Biochemist: The target is NGG1p interacting factor NIF3: MLKLIYYVPDENLEDTKNAVFAAGAGGIGEYTNCAWQVLGTGQFKPQEGADPHIGEVGKLEQVEEWRVEILVPDEKAVEVAKALKESHPYEEPAFEFIQLLDIEV

The starting antibody Fv is: VH: EVQLVQSGAEVKKPGESLKISCKGSGYDFDFNWVGWVRQMPGKGLEWMGIIFSISGLIRYSPSFQGQVTISADKSITTAYLQWSSLKASDTAMYYCARLKRGSPTEEDYWGQGTLVTVSS VL: DIVMTQTPLSSPVTLGQPASISCRSSQSLVQFGGHGRLSWLQQRPGQPPRLLIYKASNRASGVPDRFSGSGAGTDFTLKISRVEAEDVGVYYCMQDLTFTITFGGGTKVEIK

The predicted pose of the binder on its target:
């Protein structure tokens, strides 16, 4: 079981969640569309060689964005990543998969 | 090879419904966008909207929102454009196009077109 | 919506001579760290549109090297280094920076 973590602007939050759900993310037992999200502030500073859509070279930029966390079966990771990359507004979206431990209690 | 094959030409009367199709092959239909484009006689190209096949996410151009319905059936790799009530002003050539965003090469592919004629 | 403005509306050219088509967008088409989201299409008389150039400067498969795209930000150019009879048609720029795609108005290339 993996945890997908990705970052997305507010206007794309629901669309990207629905895309990854359709690709096989977000199932927990008999529940579907399971996700967690938190609104935060992302930041970056474009350097020379960047051709920024937002901000200007050498200036620290801050944007509101959501961090989204969704469970993903190991075998669905590639399909889920494809769905995220297609539905995300950015050409290179920030995302990662984290392997989860199965702890018996 | 990527192919988009559209349904044949249509002759309709105002007020009739219509659903035209675009069948894709030679690519992974689920992870691609399909768009619909109108070209009125002697005019330029106009985007009507796009659909992401696996999720059914749709984005309509503002001037077409509420005027048409875009849909897809991924089980038969087919996208659709539908009118509930045609108008004479819907007379045009309609193209579908396959779009890719999350790939190193993002070549678009176009269908052959479907001519729709609406006249009384 | 992002407005795409093409000039000229008509480009009559002598066979073997160059042609240049301009496209200007109402906002930058460069994504965050990415490419200019600008494509050039060719529509020959009676045919569907055909992709020539994607991401501002990349030639699509099977497109002759006499076609080249350039530009960044808001100003883009399609050049035909040596116009041939088969190049007659209407050329469109297209942006897909957002999920609301738009076209330029078109440029008709003709042989004079």
């Amino acid at each position: 079981m993996l945890k997908l973590i990705y970052y997305v602007p507010d206007e794309n939050l629901e669309d990207t969640k629905n895309a990854v759900f359709a690709a096989g993310a977000g199932g927990i037992g008999e529940y579907t569309n399971c996700a967690w999200q938190v609104l935060g502030t992302g930041q970056f500073k474009p350097q020379e060689g960047a051709d920024p859509h937002i901000g200007e070279v050498g200036k620290l930029e801050q944007v509101e964005e959501w961090r989204v966390e969704i469970l993903v079966p190991d075998e669905k990771a590639v399909e889920v990543a494809k769905a995220l990359k297609e539905s995300h507004p950015y050409e290179e979206p920030a995302f990662e998969f984290i392997q989860l431990l199965d702890i018996e209690v | 090879e990527v192919q988009l094959v559209q349904s044949g030409a249509e002759v309709k009367k105002p007020g009739e419904s219509l659903k035209i199709s675009c069948k894709g092959s030679g690519y992974d239909f689920d992870f691609n966008w399909v768009g619909w484009v109108r070209q009125m006689p002697g005019k330029g190209l106009e985007w009507m909207g796009i659909i992401f096949s696996i999720s059914g996410l749709i984005r309509y151009s503002p001037s077409f929102q509420g005027q048409v319905t875009i849909s897809a059936d991924k089980s038969i790799t087919t996208a659709y454009l539908q009118w509930s009530s045609l108008k004479a002003s819907d007379t045009a050539m309609y193209y579908c196009a396959r779009l890719k965003r999350g790939s190193p090469t993002e070549e678009d592919y176009w269908g052959q077109g479907t001519l729709v004629t609406v006249s009384s | 919506d992002i407005v795409m403005t093409q000039t000229p509306l008509s480009s009559p050219v002598t066979l073997g001579q160059p042609a240049s088509i301009s496209c200007r967008s109402s906002q930058s088409l460069v994504q965050f760290g990415g490419h200019g989201r600008l494509s050039w299409l060719q529509q020959r008389p009676g045919q569907p549109p055909r992709l020539l150039i994607y991401k501002a400067s990349n030639r699509a498969s099977g497109v002759p090297d006499r076609f080249s795209g350039s530009g960044a930000g808001t100003d883009f150019t399609l050049k035909i280094s040596r116009v041939e009879a088969e190049d007659v048609g209407v050329y469109y720029c297209m942006q897909d920076l957002t999920f609301t795609i738009t076209f330029g108005g078109g440029t008709k290339v003709e042989i004079k």

How does it sit, numbering each chain sequentially?

Structural biologist: All structures and binding effects here are computed, not measured. VH F31, F52 and I54 cover a helical target patch around A19, A22, A23 and A83. VH W33, K100, R101 and G102 converge on target E86, while VH R59 pairs with target D15. VL Q31, F32, H35, K55 and F99 line the target's S87–E91 stretch.

Biochemist: What does VL F99→H do?

Structural biologist: It is disfavored by the calculation. Phenylalanine lies against target S87, H88 and P89. Histidine keeps S87 and hydrogen-bonds to the target's E86 backbone, apparently too little compensation for the lost packing.

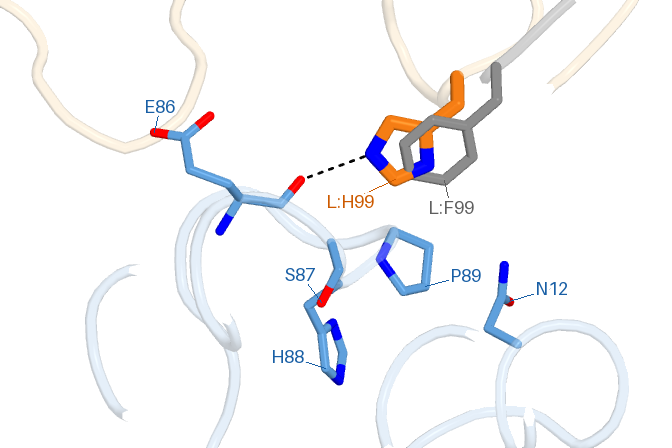
VL F99→H near target S87, H88 and P89, with the old side chain gray, the new orange and target residues blue. Only one of the repeated predictions is pictured each time, with dashes for its possible hydrogen bonds; the discussion ignores those that don't recur across predictions.

Biochemist: And VH F31→R/I54→T/R59→K with VL F32→L?

Structural biologist: Strongly disfavored, with no reliable placement on the target. The original residues supply nonpolar packing on both chains and the salt bridge to target D15, but this mutant cannot apportion blame.

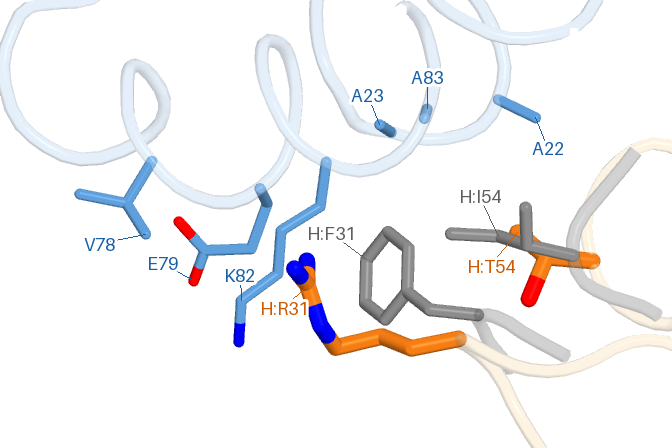
VH F31→R/I54→T overlaid on the reference pose, near target A22, A23, E79, K82 and A83.

Biochemist: What about VL Q31→E?

Structural biologist: The calculation disfavors it. Glutamine hydrogen-bonds to the backbone of target P89 and E91. Glutamate loses the P89 bond and brings negative charge beside E91, which probably repels it. VL V30 also leaves target D51, although VH D28 gains a salt bridge to target K82.

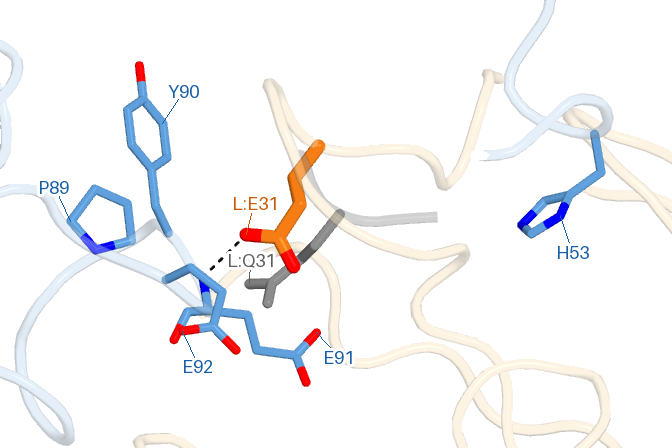
VL Q31→E beside target P89, Y90 and E91.

Biochemist: How does VH R59→Y/K100→R/R101→Y with VL V30→R fare?

Structural biologist: It is disfavored, and docks differently. VH Y59 rests against target D15 without the salt bridge, and VH R100 loses target E86. VH Y101 reaches target N12, H88 and P89 instead of E86, while VL R30 grazes target E11. Losing both charge pairs may explain the cost.

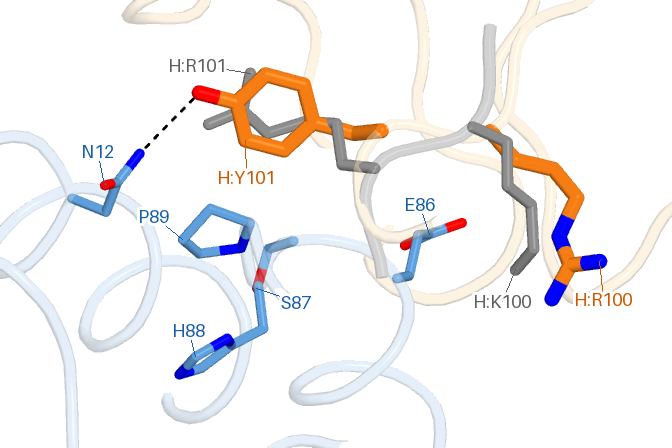
VH K100→R/R101→Y near target N12, E86, H88 and P89, with the old binder overlaid on the new pose.

Biochemist: And VH I54→L?

Structural biologist: This substitution is favored by the calculation, and the mutant becomes the reference. Leucine covers the same target alanines, A22 and A23, and VH R101 gains packing against target E86. Branching farther from the backbone may fit these small residues more comfortably.

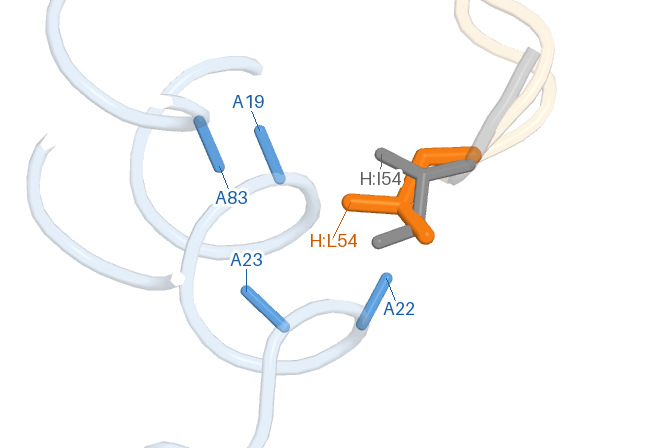
VH I54→L beside target A22 and A23.

Biochemist: What happens with VH F31→W/L57→Y and VL G34→N/R37→H?

Structural biologist: They are disfavored against the new reference, and the binder shifts. VH W31 loses target A83, and VL H37 trades a salt bridge with target E91 for contact with P89. VH Y57 hydrogen-bonds to target D15 and VL N34 brushes target H53, but VH W33 loses a bond to target E86 and VH L54 leaves target A22. No single cause is isolated.

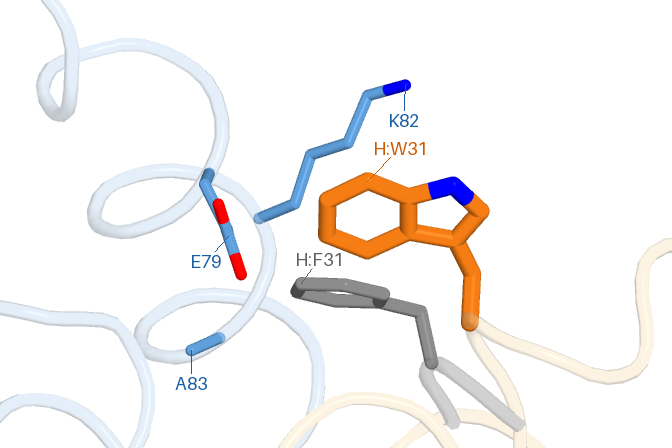
VH F31→W beside target E79, K82 and A83.

Biochemist: VL F99→S?

Structural biologist: The calculation strongly disfavors it and finds no dependable pose. Serine is presumably too small to replace the ring against target S87, H88 and P89.

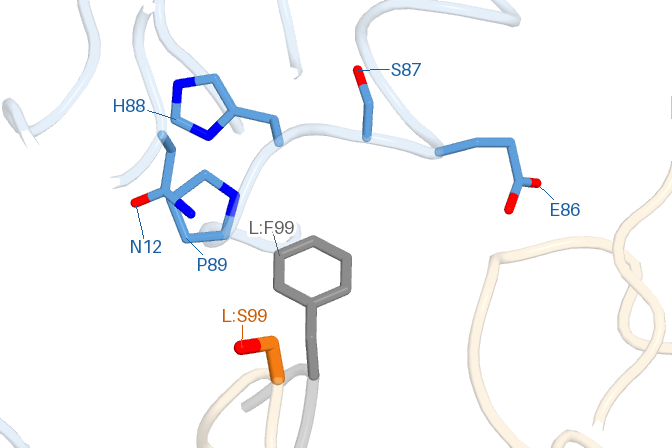
VL F99→S overlaid on the reference pose, near target S87, H88 and P89.

Biochemist: What about VH F52→N/G102→R with VL V30→S/L97→H?

Structural biologist: Heavily disfavored, with the docking left uncertain. In the reference, VH F52 covers target A19, A83 and E86, and the VH G102 backbone bonds to that glutamate. Removing the ring or crowding the glycine's position could hurt, as could the VL changes near target D51, H53 and P89.

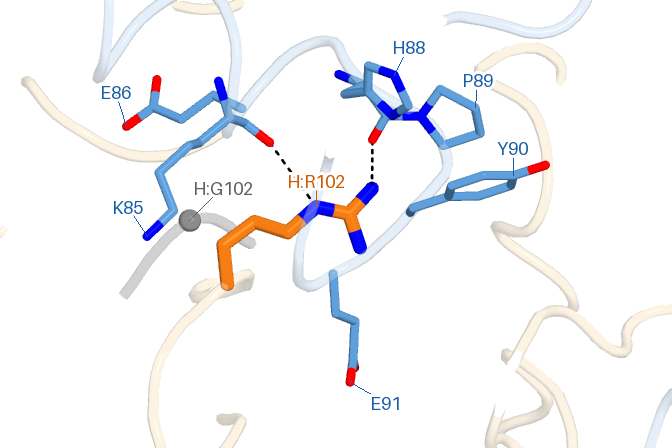
VH G102→R near target K85, E86 and H88–E91.

Biochemist: And VL F99→W?

Structural biologist: It is strongly disfavored. Tryptophan keeps target S87 but loses H88 and P89. VH R101 gains contacts along target P89–E91, yet VH F52 loses target A83 and VH G102 its bond to target E86. Alongside histidine and serine, this suggests the site needs phenylalanine's particular size and nonpolar face.

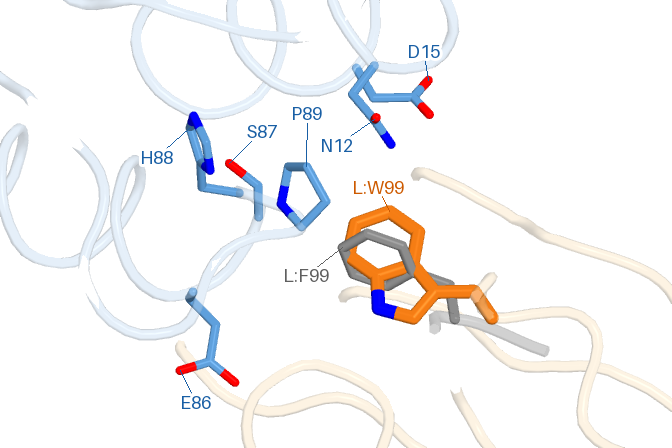
VL F99→W beside target S87, H88 and P89.

Biochemist: How about VL V30→Y?

Structural biologist: The calculation is essentially indifferent, so valine stays. Contact moves from target D51 to neighboring P52, seemingly an even exchange.

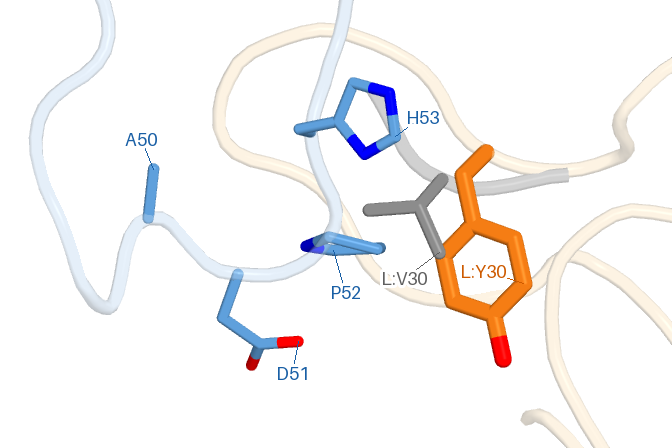
VL V30→Y beside target D51 and P52.

Biochemist: What does VH F31→R do alone?

Structural biologist: It is sharply disfavored, and no convincing complex emerges. Phenylalanine lies against target E79, K82 and A83, probably using their nonpolar carbons, which would suit arginine poorly. This substitution could be enough to explain the earlier combination containing it.

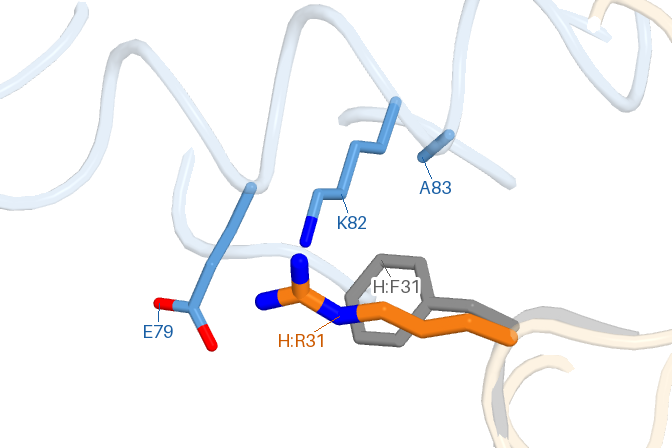
VH F31→R overlaid on the reference pose, near target E79, K82 and A83.

Biochemist: And VH F31→V?

Structural biologist: Also strongly disfavored, again without a trustworthy pose. Being nonpolar seems insufficient, since valine likely cannot span the helical surface that the ring covers.

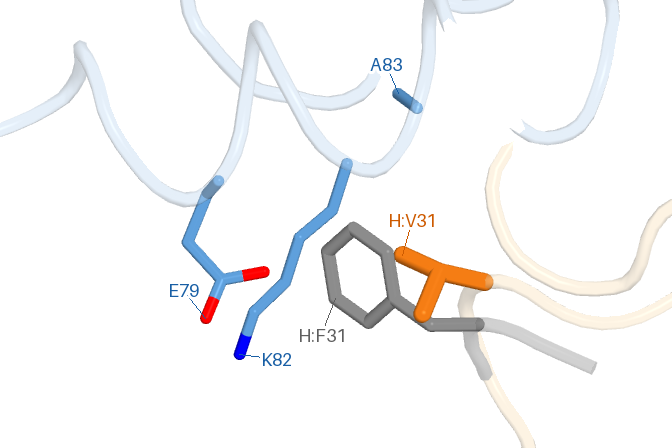
VH F31→V near target E79, K82 and A83.

Biochemist: What about VH R101→D?

Structural biologist: The calculation disfavors it by a wide margin and cannot place the binder reliably. Arginine rests against target E86 and bonds to it through its own backbone. Aspartate could offer that backbone too, but its charge probably repels the glutamate.

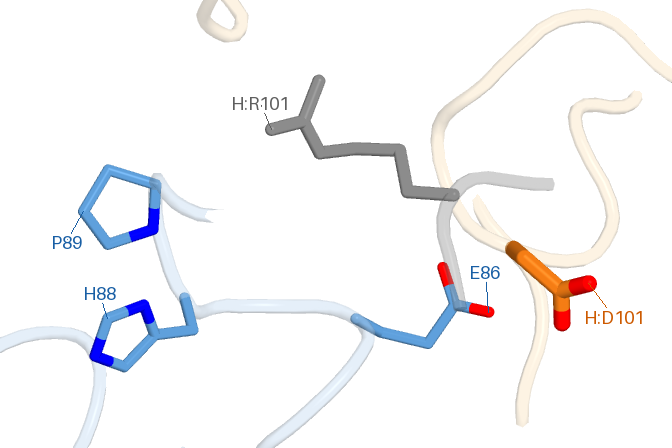
VH R101→D overlaid on the reference pose, near target E86, H88 and P89.

Biochemist: VH L57→I?

Structural biologist: It comes out about level, and leucine stays. Both isomers lean on target D15, a contact that appears insensitive to branching.

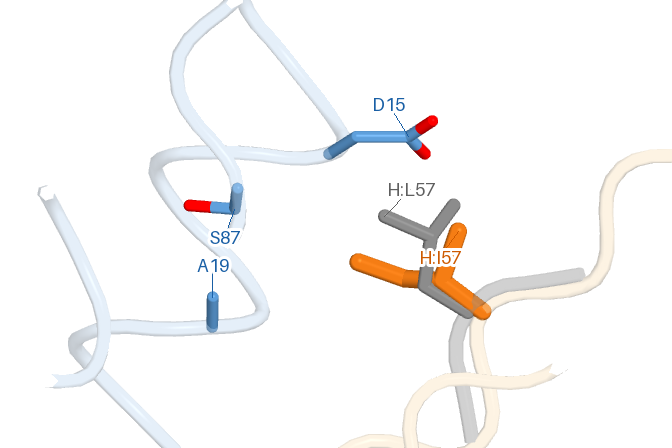
VH L57→I beside target D15 and A19.

Biochemist: How does VH V34→S with VL F32→R/H35→V/T98→N fare?

Structural biologist: The calculation favors it, so all four substitutions join the reference. VL R32 keeps phenylalanine's contact with target F44, adds packing against target I54 and Y90, and forms a salt bridge with target E65. VL N98 hydrogen-bonds to target E11 and N12, where threonine had no lasting contact. VL V35 gives up histidine's bonds to target E91 and just brushes D51, while VH position 34 remains without a steady partner.

Elsewhere, VH R101 gains bonds to the backbone of target K85 and Y90, while VH W33 loses some contact with target E86 and VH F52 loses target A83. The new polar contacts plausibly outweigh the losses, but no substitution can be credited individually.

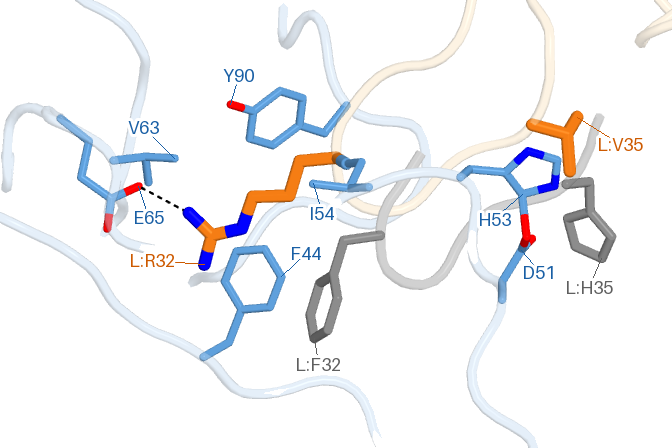
VL F32→R/H35→V near target F44, D51, I54, E65 and Y90.

Biochemist: And VH S55→M with VL R32→I/G34→T/F99→S?

Structural biologist: That mutant is strongly disfavored. VH M55 settles against target N18, A19 and A22, which serine only skimmed. However, VL I32 loses the bridge to target E65 and, like VL T34, merely grazes the target around P52. VL S99 disengages, VL N98 loses its bond to target E11, and VH F52 leaves target A19. VL F99→S is very costly alone, so it probably contributes.

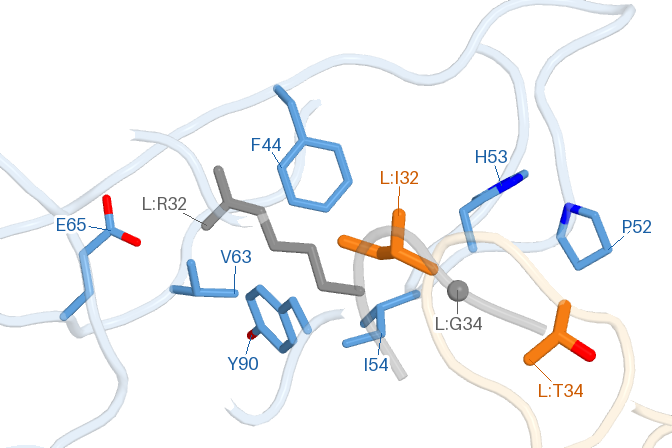
VL R32→I/G34→T near target F44, P52, I54, E65 and Y90.

Biochemist: Which design is best overall?

Structural biologist: The one carrying VH V34→S/I54→L and VL F32→R/H35→V/T98→N. It is strongly favored over the start, with moderate confidence in its predicted interface: VH: EVQLVQSGAEVKKPGESLKISCKGSGYDFDFNWSGWVRQMPGKGLEWMGIIFSLSGLIRYSPSFQGQVTISADKSITTAYLQWSSLKASDTAMYYCARLKRGSPTEEDYWGQGTLVTVSS VL: DIVMTQTPLSSPVTLGQPASISCRSSQSLVQRGGVGRLSWLQQRPGQPPRLLIYKASNRASGVPDRFSGSGAGTDFTLKISRVEAEDVGVYYCMQDLNFTITFGGGTKVEIK

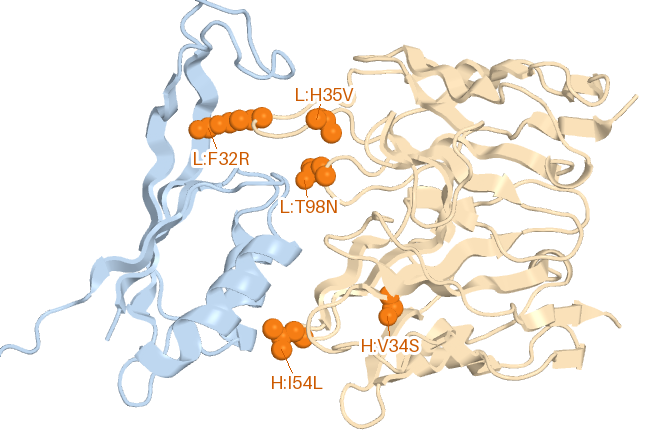
The whole complex, with the target pale blue, the binder pale orange and side chains differing from the start as orange spheres.

Biochemist: So what does this target want from a binder?

Structural biologist: The predictions favor phenylalanine at VH 31 against the target's E79–A83 helical surface and at VL 99 against target S87–P89, with leucine at VH 54 over target A22 and A23. They also favor meeting the target's acidic residues with positive or hydrogen-bonding groups: VH K100 and R101 at E86, VH R59 at D15, VL Q31 near E91, VL R32 at E65 and VL N98 at E11. Of these polar residues, only VH R101 and VL Q31 are supported by single substitutions.

VL 30 and VH 57 appear to tolerate some change. The predictions argue against shrinking, enlarging or adding polarity to the two key phenylalanines, and against placing negative charge beside target E86 or E91.